# Nanobody variants against an ArsR family transcriptional regulator

The target is an ArsR family transcriptional regulator from Methanomicrobia.

Target sequence: MNSSLNDINYEKLEKLPPSAKLVFKTLEANGQMTQKDIIRETILPSRTVRYALNRLKEEKILLERFYFLDSRQSLYEIKRPMSNALAV

Starting nanobody, numbered sequentially along the chain: EVQLVESGGGLVQPGGSLRLSCAASGFEFKKYFMSWVRQAPGKGLEWVATIRPRGGRADYVDSVKGRFTISRDNAKKSLYLQMNSLRAEDTAVYYCARPGYYPDEPMYRGQGTLVTVSS

The predicted pose of the binder on its target:
């Protein structure tokens, strides 16, 4: 059951566009990233990255937080299956 | 639990250098932005520098650009701040921090290390 969060994410991912799969894999490999970081790493158009991020948020696969240096920007990361509310 | 332990502070003359270190544990260090923040006597916390999870691009407050370099070693779960050309106004307690997500959410930081720049 604890590994099922990753299985659920991959099941959701299978149904998403290739751009969302790429953005997911990028966040999985790199940890926290801003949208600009994701654009730079994936070399996807900014509109495509925004769409991919929205799709991943709709599926509850990722967390969006304020970027502490500029609250107009967001910081993205994959939801952590082993982290519970006690860690924060 | 998240633990951050700073070291390397001390007394240094203006124009001198120091290298601060921070040992991190209790979280997946390589996945997080990490920062140095500082608190001068009688003042609030001031952000100094931030580095991305993989290293690479870093951001600095204008007053330290060109003098300070933030770096990290993800294998050692360590964060560093090389401080060159130190000035009296750099005197502060320096904290290693994993930034909070919202203004009212506490950041994780250690006990701090004192840097005093005085002739």
């Amino acid at each position: 059951m604890n590994s099922s969060l990753n299985d659920i994410n991959y099941e959701k991912l299978e149904k998403l566009p290739p751009s969302a799969k790429l953005v997911f894999k990028t966040l999985e490999a790199n940890g926290q990233m801003t949208q600009k970081d994701i654009i730079r790493e994936t070399i996807l158009p900014s509109r495509t990255v925004r769409y991919a991020l929205n799709r991943l948020k709709e599926e509850k696969i990722l967390l969006e937080r304020f970027y502490f240096l500029d609250s107009r920007q967001s910081l993205y990361e994959i939801k952590r299956p082993m982290s519970n509310a006690l860690a924060v | 639990e998240v633990q951050l332990v700073e070291s390397g502070g001390g007394l240094v003359q203006p124009g001198g250098s120091l290298r601060l270190s921070c040992a991190a544990s209790g979280f997946e260090f390589k996945k997080y932005f990490m920062s140095w923040v500082r608190q001068a006597p009688g003042k609030g916390l001031e952000w100094v520098a931030t580095i991305r999870p993989r290293g690479g691009r870093a951001d600095y407050v204008d007053s330290v650009k060109g003098r300070f370099t933030i770096s990290r070693d993800n294998a050692k779960k360590s964060l560093y701040l090389q401080m060159n050309s130190l000035r009296a106004e750099d005197t502060a307690v320096y904290y290693c921090a994993r930034p909070g997500y919202y203004p009212d959410e506490p950041m994780y930081r250690g006990q701090g290390t004192l840097v005093t720049v005085s002739s």

All structures and changes in binding described here come from computation, not experiment.

## 1. p.Phe33Tyr, p.Arg52Tyr and p.Tyr101Ala

The first candidate alters all three binding loops of the nanobody. Phe33 in CDR1 packs against target Gln32, Tyr67, Phe68 and Leu75; Arg52 in CDR2 forms a salt bridge with target Asp37; and Tyr101 in CDR3 rests on target Arg65.

Together, the mutations are predicted to impair binding severely, so the starting design remains the parent sequence. No reliable complex emerges, and the damage cannot be assigned to any one change.

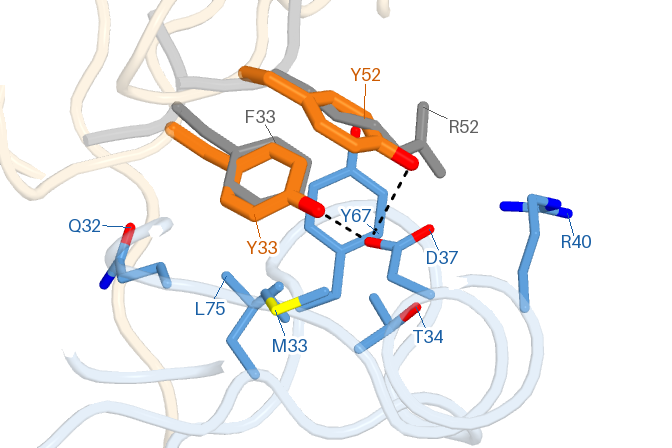
Mutations p.Phe33Tyr and p.Arg52Tyr, with old side chains in gray, new ones in orange, and target residues including Gln32, Asp37 and Tyr67 in blue. The close-ups each come from a single predicted structure, whose polar contacts are dashed; the discussion ignores those that don't recur across predictions.

## 2. p.Phe33Leu

Binder Phe33, which adds a backbone hydrogen bond with target Gln32 to its packing contacts, becomes leucine.

This candidate is predicted to bind more weakly, and its placement is uncertain. Leucine is hydrophobic too, but probably cannot match a flat ring against target Tyr67 and Phe68.

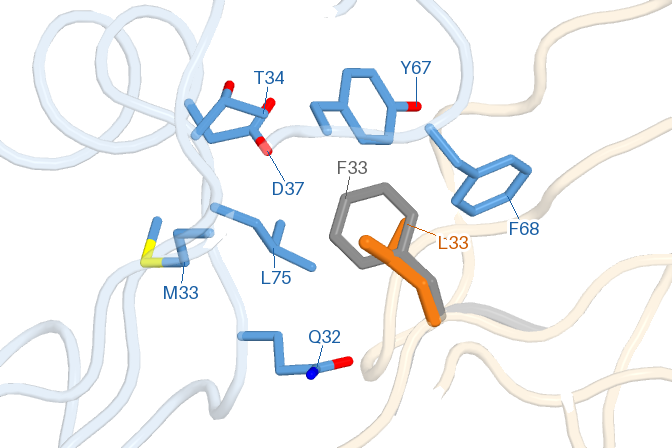
Mutation p.Phe33Leu among target Gln32, Tyr67, Phe68 and Leu75.

## 3. p.Lys31Gln, p.Tyr32His and p.Pro99Ile

In CDR1, Lys31 touches target Gly31 and hydrogen-bonds to the target backbone at Glu28 and Gln32, while Tyr32 contacts target Gln32 and Arg80. In CDR3, Pro99 lies against target Phe68.

Replacing all three is expected to hurt. With no dependable model of the complex, their separate effects remain unresolved.

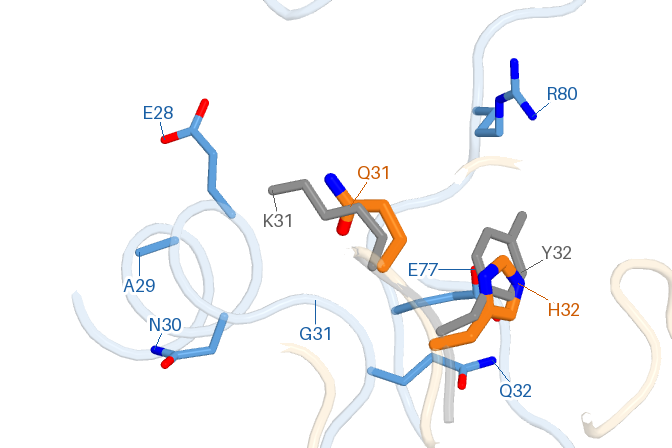
Mutations p.Lys31Gln and p.Tyr32His near target Glu28, Gly31, Gln32 and Arg80.

## 4. p.Asp59Ile

Isoleucine replaces CDR2 residue Asp59, which sits against target Leu69.

The mutation is predicted to impair binding and yields no trustworthy arrangement. Although a leucine neighbor might seem to invite a hydrophobic partner, aspartate's polarity or shape may matter more here.

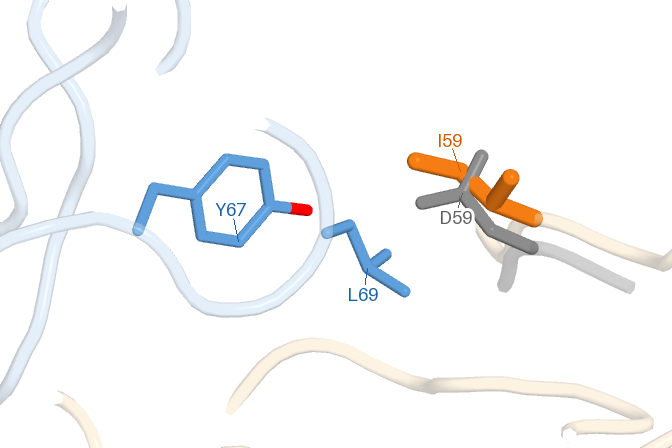
Mutation p.Asp59Ile beside target Tyr67 and Leu69.

## 5. p.Arg52His

Binder Arg52 both packs against target Asp37 and pairs with its charge. Here it alone changes, to histidine.

The candidate is predicted to bind worse. Its contacts cannot be assigned, but histidine is shorter and mostly neutral, making loss of the salt bridge a likely cause.

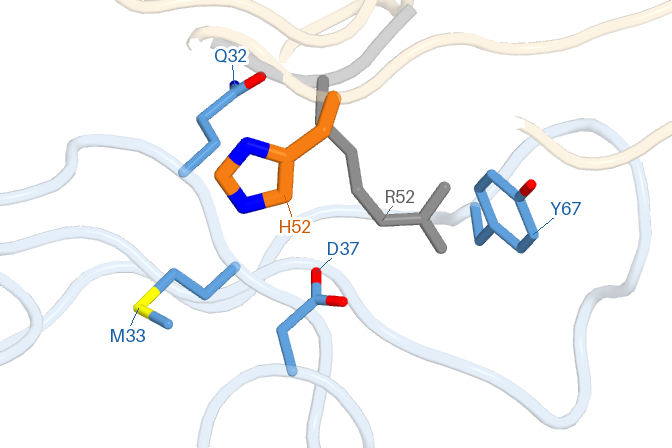
Mutation p.Arg52His with target Gln32, Met33, Asp37 and Tyr67.

## 6. p.Arg52Asn, p.Arg57Lys and p.Tyr108Trp

Binder Arg52, the partner of target Asp37, now changes along with two other residues. Arg57 in CDR2 lies near the like charge of target Arg40, and Tyr108 in CDR3 hydrogen-bonds to the backbone of target Ala87.

This combination is expected to hurt, and the bound geometry is unresolved. Asparagine cannot form a salt bridge, which fits the histidine result, although the other mutations may contribute.

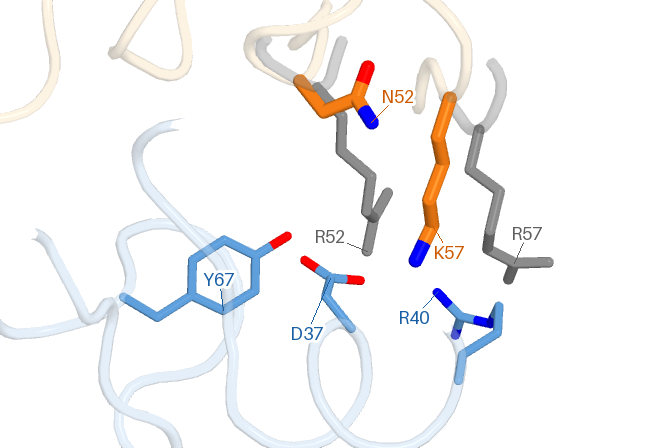
Mutations p.Arg57Lys and p.Arg52Asn near target Asp37, Arg40 and Tyr67.

## 7. p.Ser35Leu

Ser35 in CDR1 only grazes target Phe68. Leucine puts a larger, nonpolar side chain there.

Predicted binding is essentially unchanged, and the mutation is not carried forward. Leu35 reaches target Phe68 and the nanobody shifts. Binder Asp59 gains a hydrogen bond to target Tyr67, and the backbones of binder Gly100 and Tyr101 bond to target Arg65, while Tyr101 stops packing against it. The added contacts may be offset by the cost of rearranging.

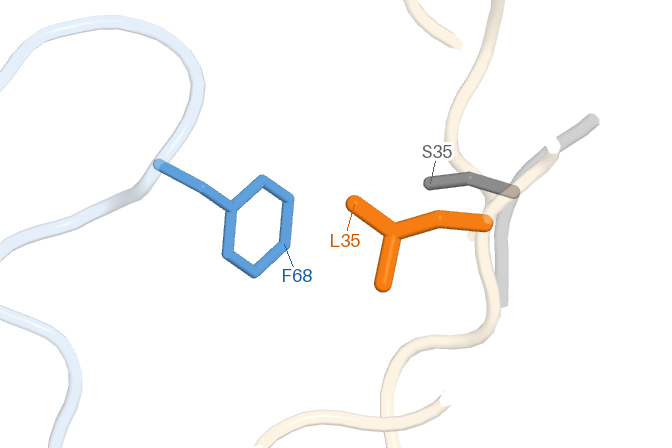
Mutation p.Ser35Leu next to target Phe68.

## 8. p.Phe33Lys

Lysine takes the place of binder Phe33 among target Gln32, Tyr67, Phe68 and Leu75.

This candidate is predicted to bind far more weakly, with no credible placement on the target. Lysine probably combines the loss of the ring, as with leucine, with the penalty of burying a charge.

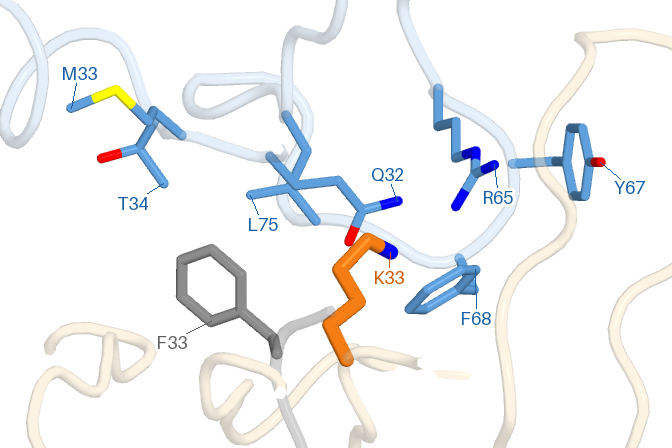
Mutation p.Phe33Lys amid target Gln32, Arg65, Tyr67, Phe68 and Leu75.

## 9. p.Phe33Leu, p.Arg57Glu and p.Asp59Tyr

These mutations remove the binder Phe33 ring from beside target Tyr67 and Phe68, reverse the charge of binder Arg57 near target Arg40, and enlarge binder Asp59 against target Leu69.

The set is expected to hurt greatly. No reliable structure shows whether the new glutamate pairs with target Arg40. Because p.Phe33Leu is already unfavorable alone, it plausibly accounts for part of the loss.

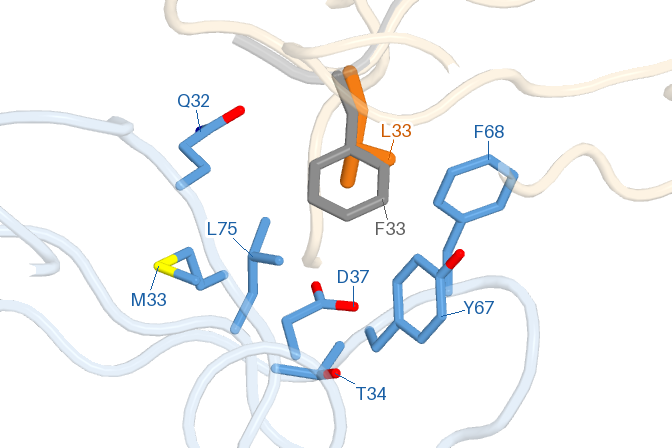
Mutation p.Phe33Leu with target Gln32, Asp37, Tyr67, Phe68 and Leu75.

## 10. p.Tyr32Leu

The parent sequence is still the starting design. Its CDR1 residue Tyr32, here changed to leucine, packs against target Gln32 and Arg80 and hydrogen-bonds to the latter.

The mutation is predicted to improve binding and enters the parent sequence. Leu32 keeps the contact with target Gln32 but releases Arg80, and the nanobody repositions. The backbones of binder Gly100 and Tyr101 now bond to target Arg65, against which binder Pro103 packs in place of Tyr101. Binder Phe33 and Pro99 lose contact with target Phe68. The new seating may suit CDR3, though the same backbone bonds bring no net gain in candidate 7.

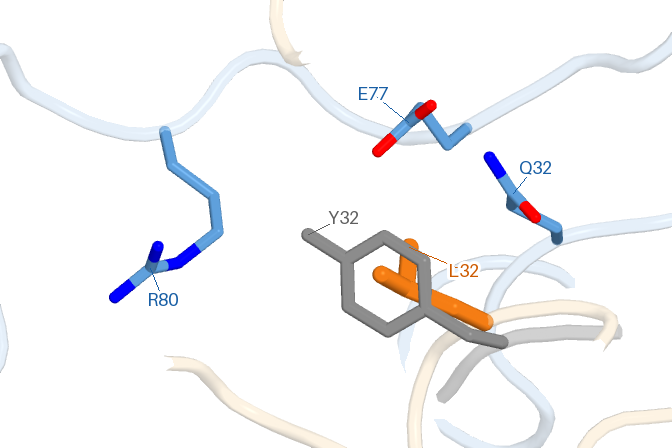
Mutation p.Tyr32Leu near target Gln32, Glu77 and Arg80.

## 11. p.Tyr101Thr

Threonine replaces CDR3 residue Tyr101, which now holds target Arg65 through a backbone hydrogen bond.

Predicted to bind more tightly, this candidate becomes the parent sequence. Thr101 preserves the bond, and binder Phe33 regains its packing against target Phe68. A backbone contact needs no aromatic ring, and a compact, neutral side chain may let the loop settle more easily.

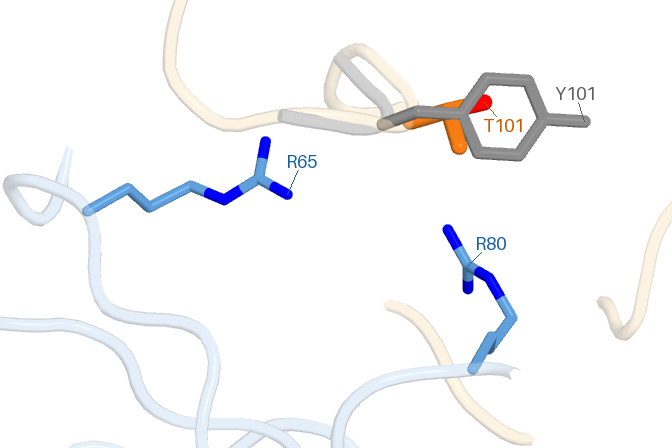
Mutation p.Tyr101Thr with target Arg65 and Arg80.

## 12. p.Met107Asp

Met107 in CDR3, which has no persistent contact with the target, becomes aspartate.

On this parent sequence, the change is expected to hurt. Asp107 finds no stable partner either, so the effect appears indirect. Binder Pro99 and Asp104 gain packing against target Leu75 and Phe68, respectively, but binder Phe33 and Thr50 leave Phe68, and binder Thr101 loses its bond to target Arg65.

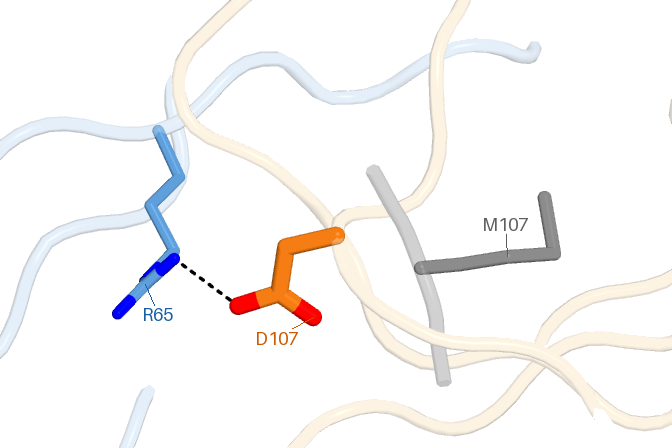
Mutation p.Met107Asp and target Arg65.

## 13. p.Pro53His

Pro53 in CDR2 rests against target Gln32. This candidate substitutes histidine.

The mutation is predicted to impair binding sharply, leaving no well-defined complex. Histidine may be too bulky here, and removing proline may also loosen the loop that carries binder Arg52.

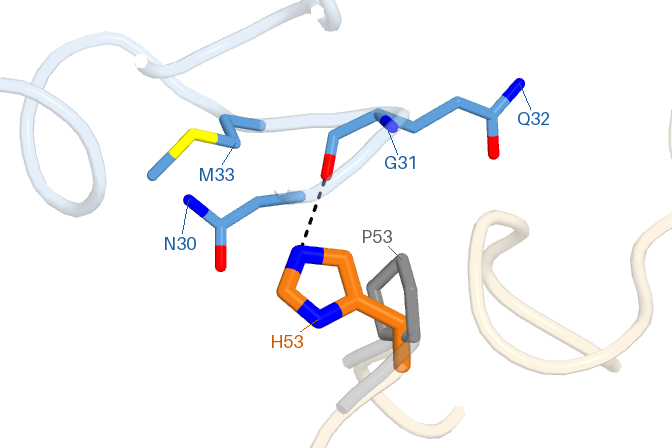
Mutation p.Pro53His beside target Asn30, Gly31, Gln32 and Met33.

## 14. p.Leu32Thr

Binder Leu32, packed against target Gln32, is exchanged for the smaller, more polar threonine.

The candidate is predicted to bind worse. Thr32 scarcely reaches target Gln32, and packing is lost between binder Phe33, Thr50 and Arg57 and target Phe68, Tyr67 and Arg40, respectively. The position seems to need enough bulk to support CDR1 against the target.

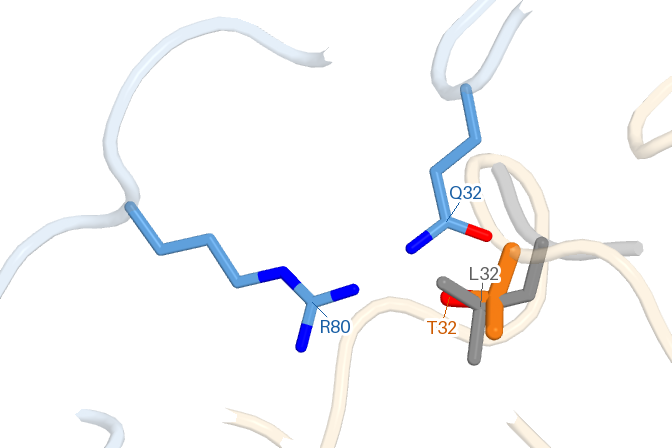
Mutation p.Leu32Thr near target Gln32 and Arg80.

## 15. p.Gly100His

Gly100 in CDR3 hydrogen-bonds through its backbone to target Arg65. Histidine adds a side chain where there is none.

The addition is expected to hurt. His100 bonds to target Gln32 and packs against target Arg65 and Leu75, and its loop neighbors gain hydrogen bonds. However, binder Phe33 and Thr50 both leave target Phe68, and Thr50 also leaves target Tyr67. The lost aromatic packing, or glycine's flexibility, may be worth more than the new contacts.

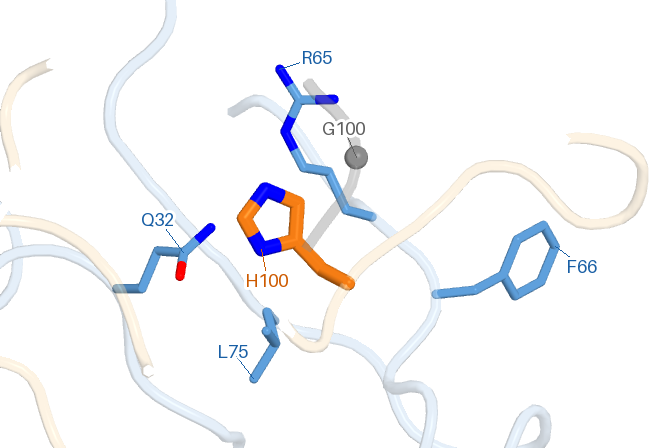
Mutation p.Gly100His with target Gln32, Arg65, Phe66 and Leu75, the old binder superimposed on the new pose.

## 16. p.Lys31His

Histidine replaces CDR1 residue Lys31, which touches target Gly31 and bonds to the target backbone at Glu28 and Gln32.

The resulting nanobody is predicted to bind more weakly. His31 keeps the backbone bond to target Gln32 and meets Arg80, but gives up Glu28 and Gly31. Binder Phe33 trades target Phe68 for Met33 and Thr34, binder Thr50 also leaves Phe68, and binder Asp59 loses a hydrogen bond to target Tyr67. These losses probably outweigh the gains.

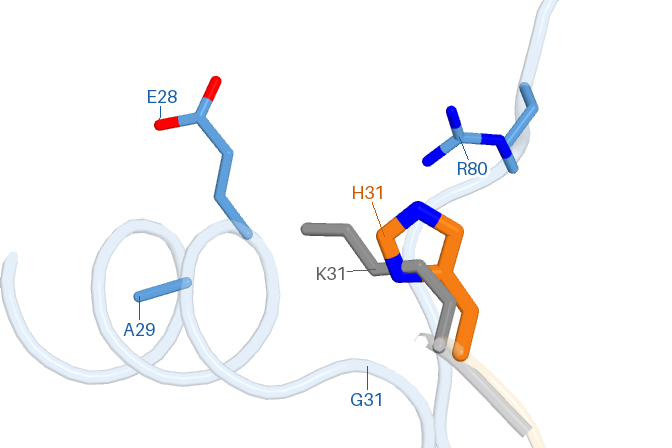
Mutation p.Lys31His among target Glu28, Ala29, Gly31 and Arg80.

## 17. p.Leu32Tyr, p.Thr101Asp and p.Tyr102Ser

Binder Leu32, against target Gln32, reverts to tyrosine. Two CDR3 residues change with it: Thr101, whose backbone bonds to target Arg65, and Tyr102, which only brushes that arginine.

This candidate is predicted to bind much worse. Tyr32 recovers its packing and hydrogen bond with target Arg80, but Asp101 and Ser102 hardly touch target Arg65, and binder Phe33 and Thr50 lose target Phe68. The aspartate forms no salt bridge despite the nearby positive charge. A loosened CDR3 may contribute, though the mutations are not separated here.

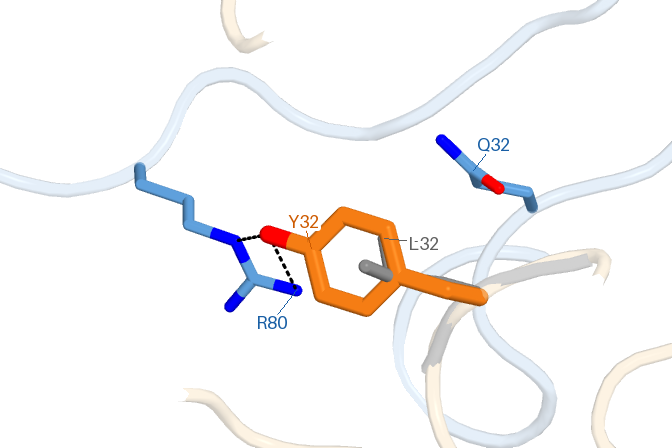
Mutation p.Leu32Tyr beside target Gln32 and Arg80.

## 18. p.Lys31Tyr, p.Leu32Tyr and p.Met107Asp

Tyrosines replace binder Lys31, which contacts target Glu28, Gly31 and Gln32, and binder Leu32, which lies against Gln32. Binder Met107, lacking a steady partner, becomes aspartate.

The combination is expected to help, and all three mutations are kept. Tyr31 retains the contact with target Gly31 and the backbone bond to Gln32 while packing against Arg80; Tyr32 packs only against target Gln32. Asp107 now forms a salt bridge with target Arg65. Binder Thr101 and Pro103 gain packing against target Phe66 and Phe68, respectively, although binder Trp47, Thr50 and Arg54 give up some contacts.

Since p.Met107Asp alone is unfavorable, its salt bridge probably depends on how the altered CDR1 seats the nanobody. No single mutation can take the credit.

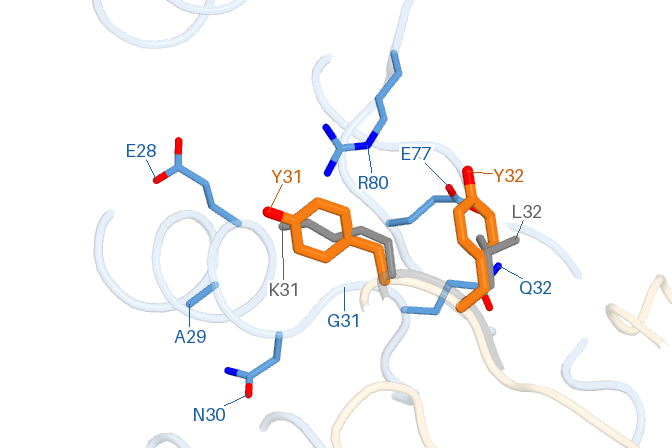
Mutations p.Lys31Tyr and p.Leu32Tyr with target Glu28, Gly31, Gln32 and Arg80.

## The final design and the target's preferences

Candidate 18 is the best of the series and is predicted to bind far better than the starting design. It carries p.Lys31Tyr, p.Tyr101Thr and p.Met107Asp, with binder position 32 back at tyrosine.

Final sequence: EVQLVESGGGLVQPGGSLRLSCAASGFEFKYYFMSWVRQAPGKGLEWVATIRPRGGRADYVDSVKGRFTISRDNAKKSLYLQMNSLRAEDTAVYYCARPGTYPDEPDYRGQGTLVTVSS

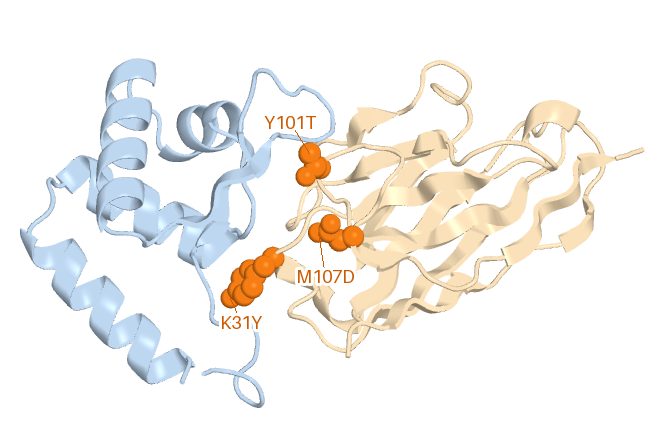
The final complex, with the target in pale blue, the binder in pale orange, and side chains that differ from the start as orange spheres.

The predictions favor a binder with phenylalanine at 33 against target Gln32, Tyr67, Phe68 and Leu75, arginine at 52 paired with target Asp37, proline at 53 against target Gln32, and aspartate over isoleucine at 59. Around this core, they favor a sizeable side chain at 32, glycine at 100 and a compact, neutral threonine at 101. Binder Tyr31, Tyr32 and Asp107 are favored as a set, engaging target Gly31, Gln32, Arg80 and Arg65.

They disfavor leucine or a positive charge at binder position 33, threonine at 32, and histidine at 31, 52, 53 or 100. Changes that pull both binder Phe33 and Thr50 away from target Phe68 are also predicted to impair binding, even when they add contacts elsewhere.